# Substitutions in a nanobody designed against a colicin D immunity domain protein

The target is a colicin D immunity protein domain-containing protein from *Streptomyces*, possibly a single domain of it. The site is a mostly helical surface where methionines lie among charged side chains.

Target sequence: MTLPTPESRLEQATALLSQVIDVVYREGDRRYSAPYLMLQDIRDVLTRQEGGAETALKDAAEMFPMLYSAPRDGFSEFHVTQCDPDQRVEENRKFSAMVDDLRAALYG

Starting nanobody (VHH): QWQLVESGGGLVQAGGSLRLSCTASGFALSDVATGWYRQTAGNEREWVAFIFTSGRANYADSVKGRFTISRDNAKNTVYLQMNSLKPEDTAVYYCATSDIYRLGHFSWGQGTPVTVSS

Structure prediction before any mutation:
Amino acid sequence: MTLPTPESRLEQATALLSQVIDVVYREGDRRYSAPYLMLQDIRDVLTRQEGGAETALKDAAEMFPMLYSAPRDGFSEFHVTQCDPDQRVEENRKFSAMVDDLRAALYG
Amino acid sequence: QWQLVESGGGLVQAGGSLRLSCTASGFALSDVATGWYRQTAGNEREWVAFIFTSGRANYADSVKGRFTISRDNAKNTVYLQMNSLKPEDTAVYYCATSDIYRLGHFSWGQGTPVTVSS
Repeated sequence: MTLPTPESRLEQATALLSQVIDVVYREGDRRYSAPYLMLQDIRDVLTRQEGGAETALKDAAEMFPMLYSAPRDGFSEFHVTQCDPDQRVEENRKFSAMVDDLRAALYG
Repeated sequence: QWQLVESGGGLVQAGGSLRLSCTASGFALSDVATGWYRQTAGNEREWVAFIFTSGRANYADSVKGRFTISRDNAKNTVYLQMNSLKPEDTAVYYCATSDIYRLGHFSWGQGTPVTVSS
């Protein structure tokens, strides 16, 4: 089988989610307090694995869009600013790639 | 079109109970995950509880053991049963859904205020 297993996807998603959480935390912007807490709750779902790895991934995938919920969608506007100005474009590219990889691991 | 209506808020003494309702029209709540959020003046909206399409529920630590989220598919309604209410539960409560297959399609209600007096 050439496809990743649910357990492997769960490990990857958990690691990526922890990295996303760290980036948001280091930025320290109060506008992202609610997305920050939601990210932690998604990680809790993945860690507890109530119903196994596949169920945990499905539940986390259902929570993920809530990071972008209206009317104040702070996560879609998130930018890394706590870095050298000449590195800002690259740091945000890395963050966007990290979020894309996380989404891919959750959704399969 | 797609709408959510929250109801059931009000004034209650600490230690009391309330049940909030979130009724959907235009789509089935059984097809989406639904969350309850709350917001106090000057603060960001805080997640409270989430019910998945499977019927499984998850809660913020601050409400675990006191609040219960449930869904009645026949009435297309999600409930939040709030017991042992504390003054810090005072907020405007919102329900929201998101379709994982159509990202960017979020539905929020108008909110229902809850005041818990000490």

Numbering runs sequentially along each chain, without an antibody scheme, and all substitutions are in the nanobody. Every structure and effect on binding here is a computed prediction, not a measurement. Each variant is built on and compared with the template, the best design so far.

## Ala33Leu + Phe50Met

Ala33 in CDR1 only grazes the target's Glu62, while Phe50 in CDR2 rests against target Glu62, Met63 and Met66. Computed binding goes up, and this variant becomes the template. Leu33 now covers those three residues, and Met50 lies against target Met38 and Met63. Flexible nonpolar side chains plausibly suit this methionine patch, though neither substitution can be credited alone.

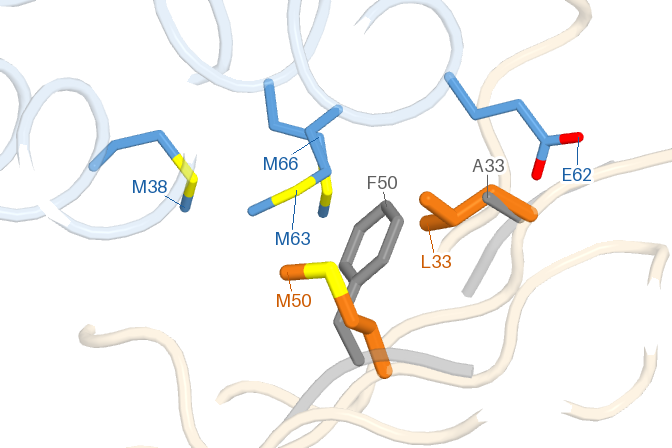
Ala33Leu + Phe50Met, with old side chains gray, new ones orange, and target Met38, Glu62, Met63 and Met66 blue. Here and below, any dashes link polar atoms that lie close in one sampled model; the text counts only contacts that most of the models share.

## Phe52Leu + Phe106Tyr

Phe52 in CDR2 lies across target Asp59, Glu62 and Met63, and Phe106 in CDR3 meets target Met66 and Ser69. The pair is expected to hurt badly. The nanobody cannot be placed reliably, and either the lost ring or the added hydroxyl could be responsible.

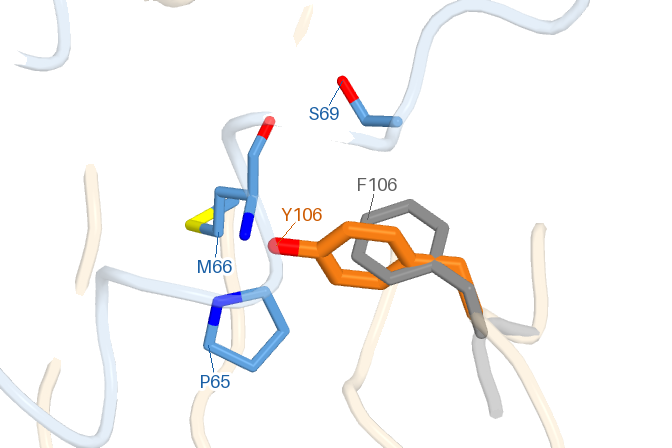
Phe106Tyr laid onto the template's pose, near target Pro65, Met66 and Ser69.

## Phe52Arg + Arg56Glu

Besides Phe52 on the target helix, this variant replaces CDR2's Arg56, which forms salt bridges with target Glu50 and Asp59. Computed binding drops sharply, with no dependable pose. Glutamate would probably repel those acidic residues, although losing Phe52 might be enough.

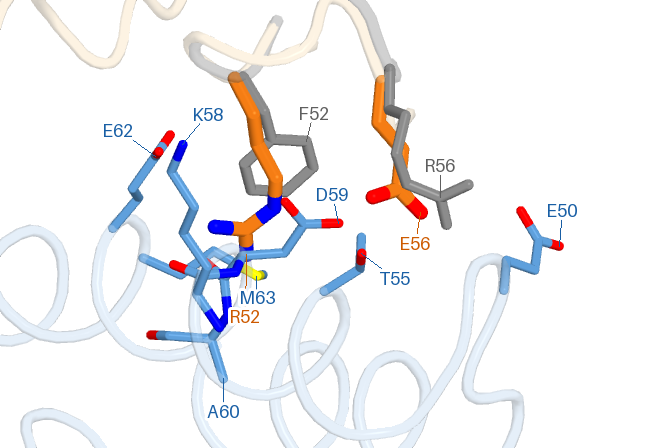
Phe52Arg + Arg56Glu laid onto the template's pose, near target Glu50, Asp59, Glu62 and Met63.

## Phe52Ser + Leu103His

Phe52 sits over target Met63 and its neighbours, and Leu103 in CDR3 touches target Pro65. Computed binding goes far down, and the placement is uncertain. Serine likely leaves the ring's space unfilled, while histidine's share is unknown.

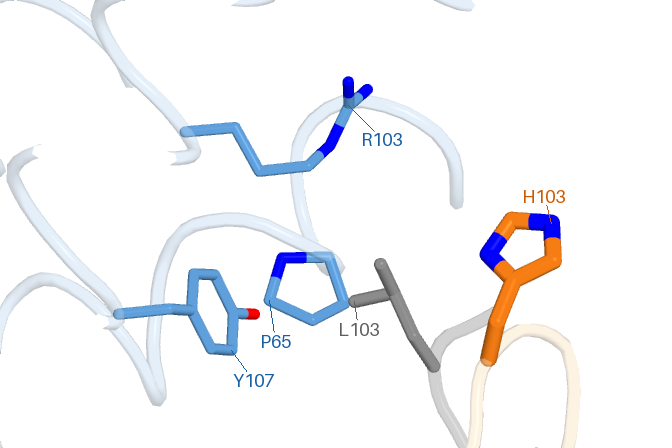
Leu103His laid onto the template's pose, near target Pro65, Arg103 and Tyr107.

## Ala28Thr + Leu33Gly

In CDR1, Ala28 has no consistent contact, whereas Leu33 covers target Glu62, Met63 and Met66. These substitutions are expected to hurt. Gly33 merely brushes Glu62, and the nanobody's Met50 leaves target Met38, suggesting poorer burial of the methionines.

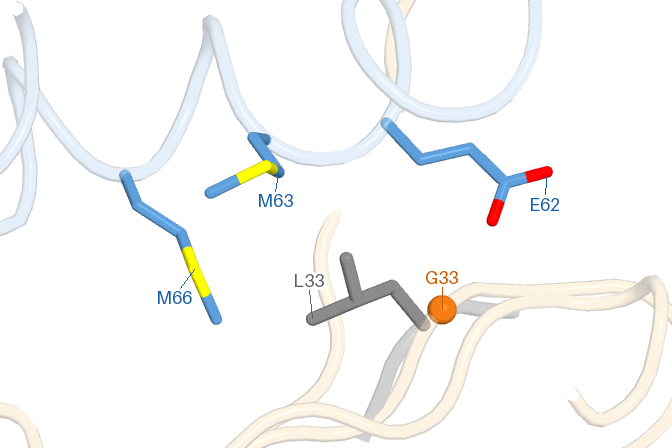
Leu33Gly beside target Glu62, Met63 and Met66.

## Leu103Ile

Leu103 leans on target Pro65. With isoleucine, computed binding holds about level, so the template stays. Ile103 gives up Pro65 and only skims target Arg103 and Tyr107, which suggests the original contact contributes little.

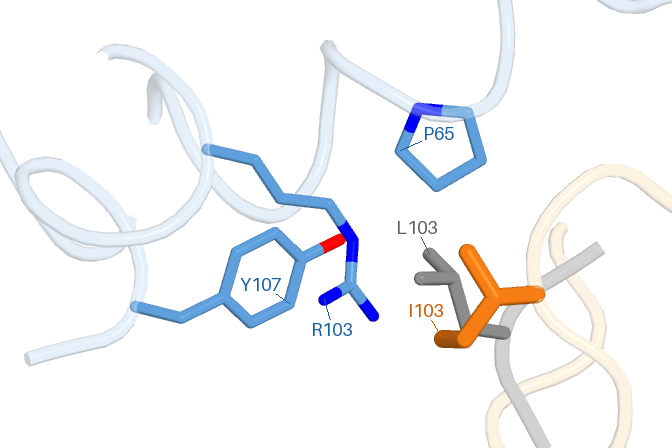
Leu103Ile with target Pro65, Arg103 and Tyr107.

## Met50Leu + Phe52Asn

Met50 contacts target Met38 and shares target Met63 with Phe52. Replacing both sends computed binding steeply down. No reliable pose emerges, perhaps because a small polar amide cannot stand in for the ring. Leucine's effect cannot be separated.

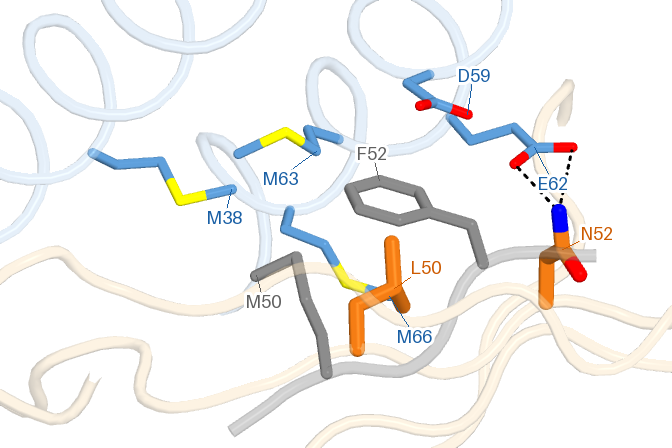
Met50Leu + Phe52Asn with target Met38, Asp59, Glu62, Met63 and Met66.

## Phe52Tyr

This substitution adds just a hydroxyl to the ring lying on target Asp59, Glu62 and Met63. It is expected to hurt severely, and leaves the pose unresolved. Position 52 alone is responsible here. The hydroxyl may lack room, or may be buried without a hydrogen-bond partner.

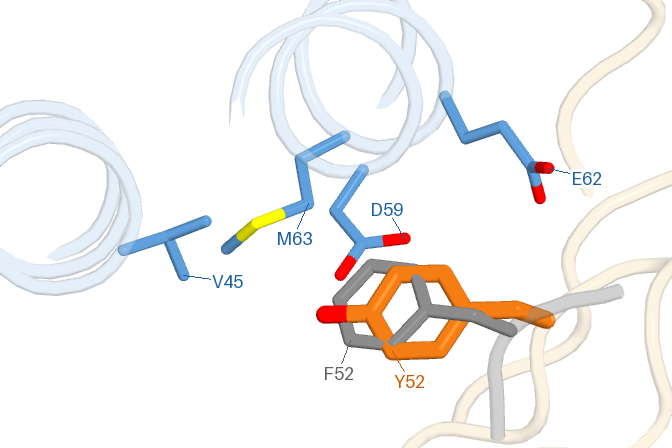
Phe52Tyr with target Val45, Asp59, Glu62 and Met63.

## Thr53Glu + Ser98Glu

Thr53 in CDR2 hydrogen-bonds to target Glu62 through both side chain and backbone. Ser98 in CDR3 lightly touches target Glu62 and Pro65. Computed binding falls a long way, with no trustworthy placement. Two new carboxylates near Glu62 make repulsion a likely cause.

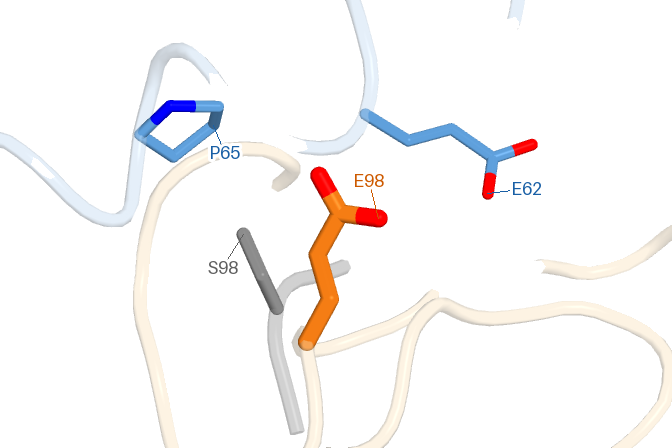
Ser98Glu laid onto the template's pose, near target Glu62 and Pro65.

## Ser98Gly + Asp99His

Ser98 grazes target Glu62 and Pro65, and its CDR3 neighbour Asp99 has no stable contact. This pair is expected to help, and both substitutions join the template. The new contacts are faint: Gly98 brushes target Glu62, Pro65 and Met66, and His99 brushes Pro65. They explain little, though removing a negative charge near an acidic surface may contribute.

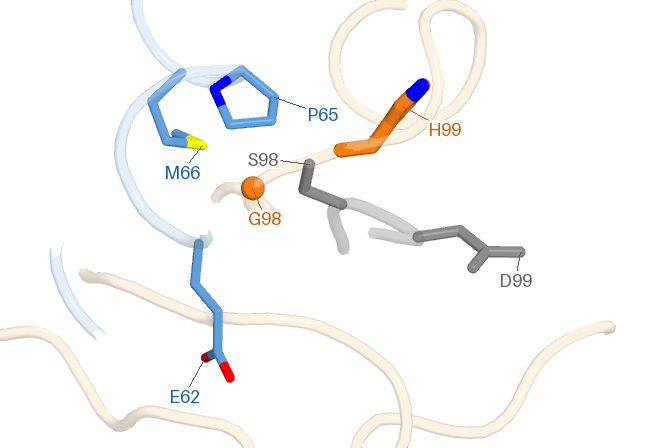
Ser98Gly + Asp99His with target Glu62, Pro65 and Met66.

## Leu33Trp

Leu33 fits against target Glu62, Met63 and Met66. With tryptophan, computed binding goes down. Trp33 loses Met63, and the pose shifts, bringing the nanobody's framework Glu44 against the like-charged target Asp73. The indole is probably too bulky for a space that leucine fills.

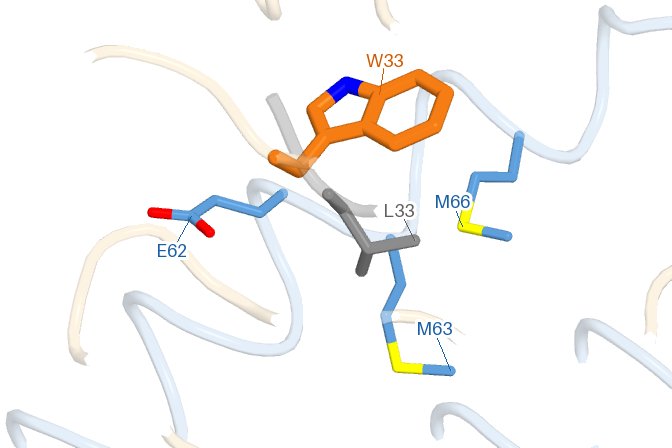
Leu33Trp beside target Glu62, Met63 and Met66.

## Met50Phe + Ile100Pro

Met50 touches target Met38 and Met63, while CDR3's Ile100 makes no lasting contact. The variant is expected to hurt. Phe50 keeps both contacts and adds target Met66, so the contacts do not explain the decline. Proline may constrain CDR3 unfavourably.

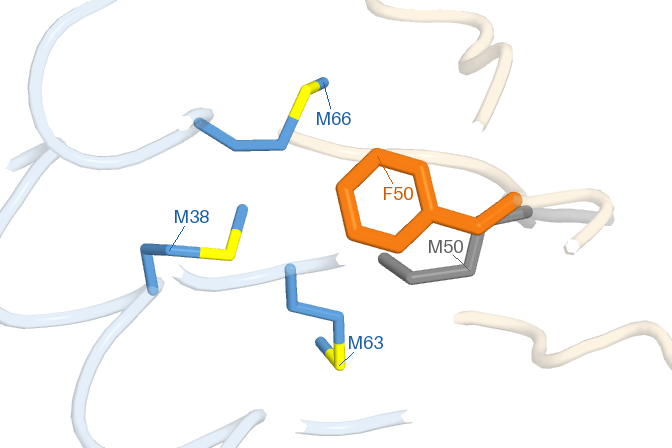
Met50Phe among target Met38, Met63 and Met66.

## Ser54Tyr + Asn58Ser

In CDR2, Ser54 has no regular partner, and Asn58 hydrogen-bonds to target Arg48. Computed binding goes down substantially. Ser58 retains that bond, while Tyr54 rests on target Lys58 and hydrogen-bonds to target Asp59. The pose also shifts, so accommodating tyrosine may cost more than its contacts return.

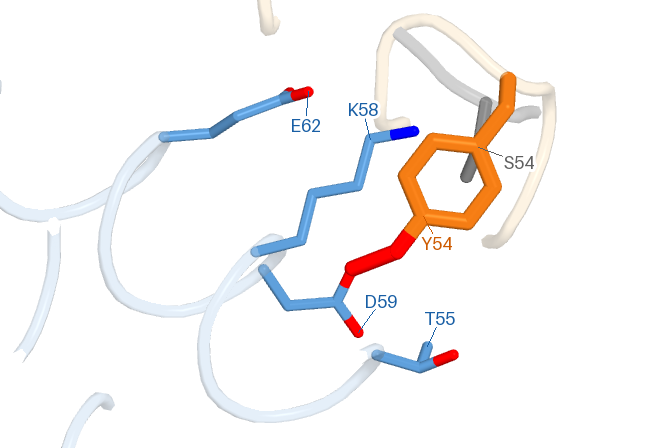
Ser54Tyr with target Thr55, Lys58, Asp59 and Glu62.

## Asn58Arg

Asn58, hydrogen-bonded to target Arg48, now changes alone. Computed binding rises, and Arg58 enters the template. It forms salt bridges with target Asp41 and Asp44, hydrogen-bonds to the Asp41 backbone and lies against target Val45. Its length and positive charge probably let it use an acidic patch beyond asparagine's reach.

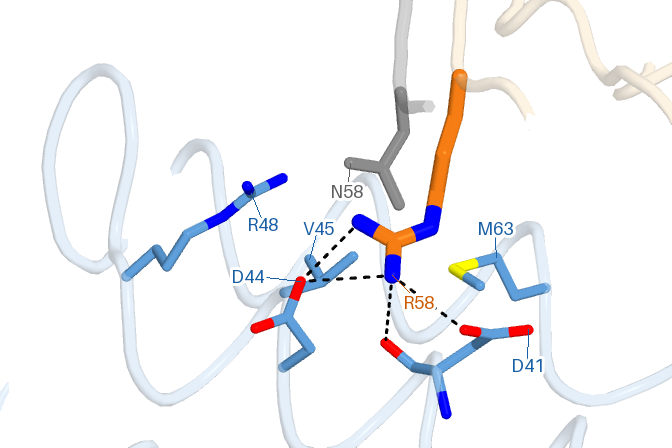
Asn58Arg with target Asp41, Asp44, Val45 and Arg48.

## Phe52Asn + Thr97Trp

Phe52 still covers target Asp59, Glu62 and Met63, and Thr97 in CDR3 just reaches target Met66. The combination is expected to hurt greatly, and no pose can be trusted. Loss of the ring is a likely cause, though tryptophan's bulk could add to it.

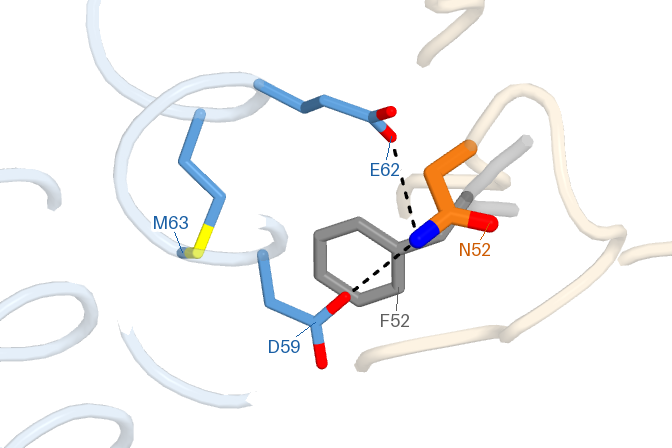
Phe52Asn beside target Asp59, Glu62 and Met63.

## Gly98Phe + Phe106Val

Gly98 skims target Glu62, Pro65 and Met66, and Phe106 by now only grazes target Ser69. Computed binding is essentially unchanged, and the template is kept. Phe98 settles against Pro65, Met66 and Ser69, while Val106 remains marginal. The added packing may be worth little, or the substitutions may offset each other.

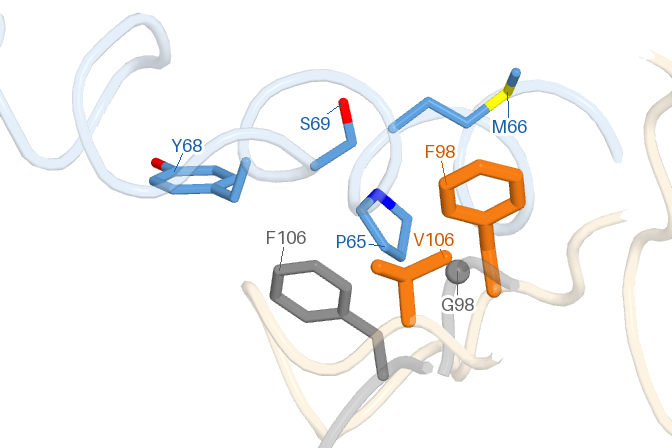
Gly98Phe + Phe106Val with target Pro65, Met66, Tyr68 and Ser69.

## The final design

The best design is the Asn58Arg variant, carrying Ala33Leu + Phe50Met + Asn58Arg + Ser98Gly + Asp99His. Its computed binding is far above that of the start, and its interface is predicted with moderate confidence.

Final sequence: QWQLVESGGGLVQAGGSLRLSCTASGFALSDVLTGWYRQTAGNEREWVAMIFTSGRARYADSVKGRFTISRDNAKNTVYLQMNSLKPEDTAVYYCATGHIYRLGHFSWGQGTPVTVSS

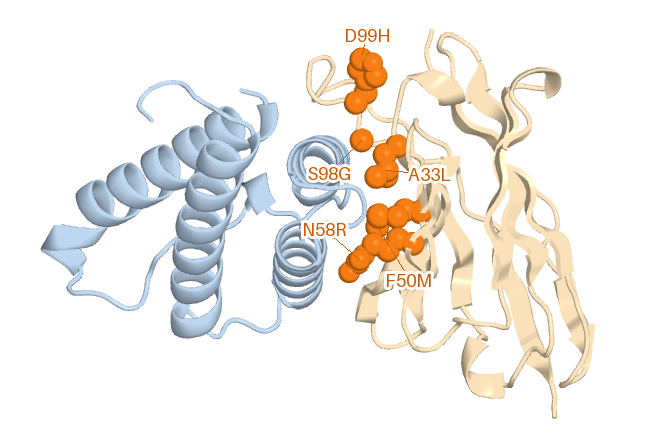
The final complex, with the target pale blue, the nanobody pale orange and side chains that differ from the start as orange spheres.

## What this target wants from a binder

The predictions favour nonpolar cover for the target's Met38, Met63 and Met66, supplied by the nanobody's Leu33, Met50, Phe52 and framework Trp47. Position 33 appears to need a medium-sized hydrophobic side chain. Position 52 favours phenylalanine: every variant replacing it is predicted to bind far worse, although only tyrosine is tested alone.

Around this core, the predictions favour hydrogen-bonding groups and positive charges. The nanobody's Thr53 bonds to target Lys58 and Glu62, its Arg56 pairs with target Glu50 and Asp59, and its Arg58 pairs with target Asp41 and Asp44. Framework Trp108 adds a hydrogen bond to the backbone of target Ser69, while CDR3 makes little direct contact.

The predictions argue against placing acidic side chains near the target's carboxylates, leaving the methionines uncovered, or adding bulk that shifts the pose, as large aromatics at nanobody positions 33 and 54 appear to do.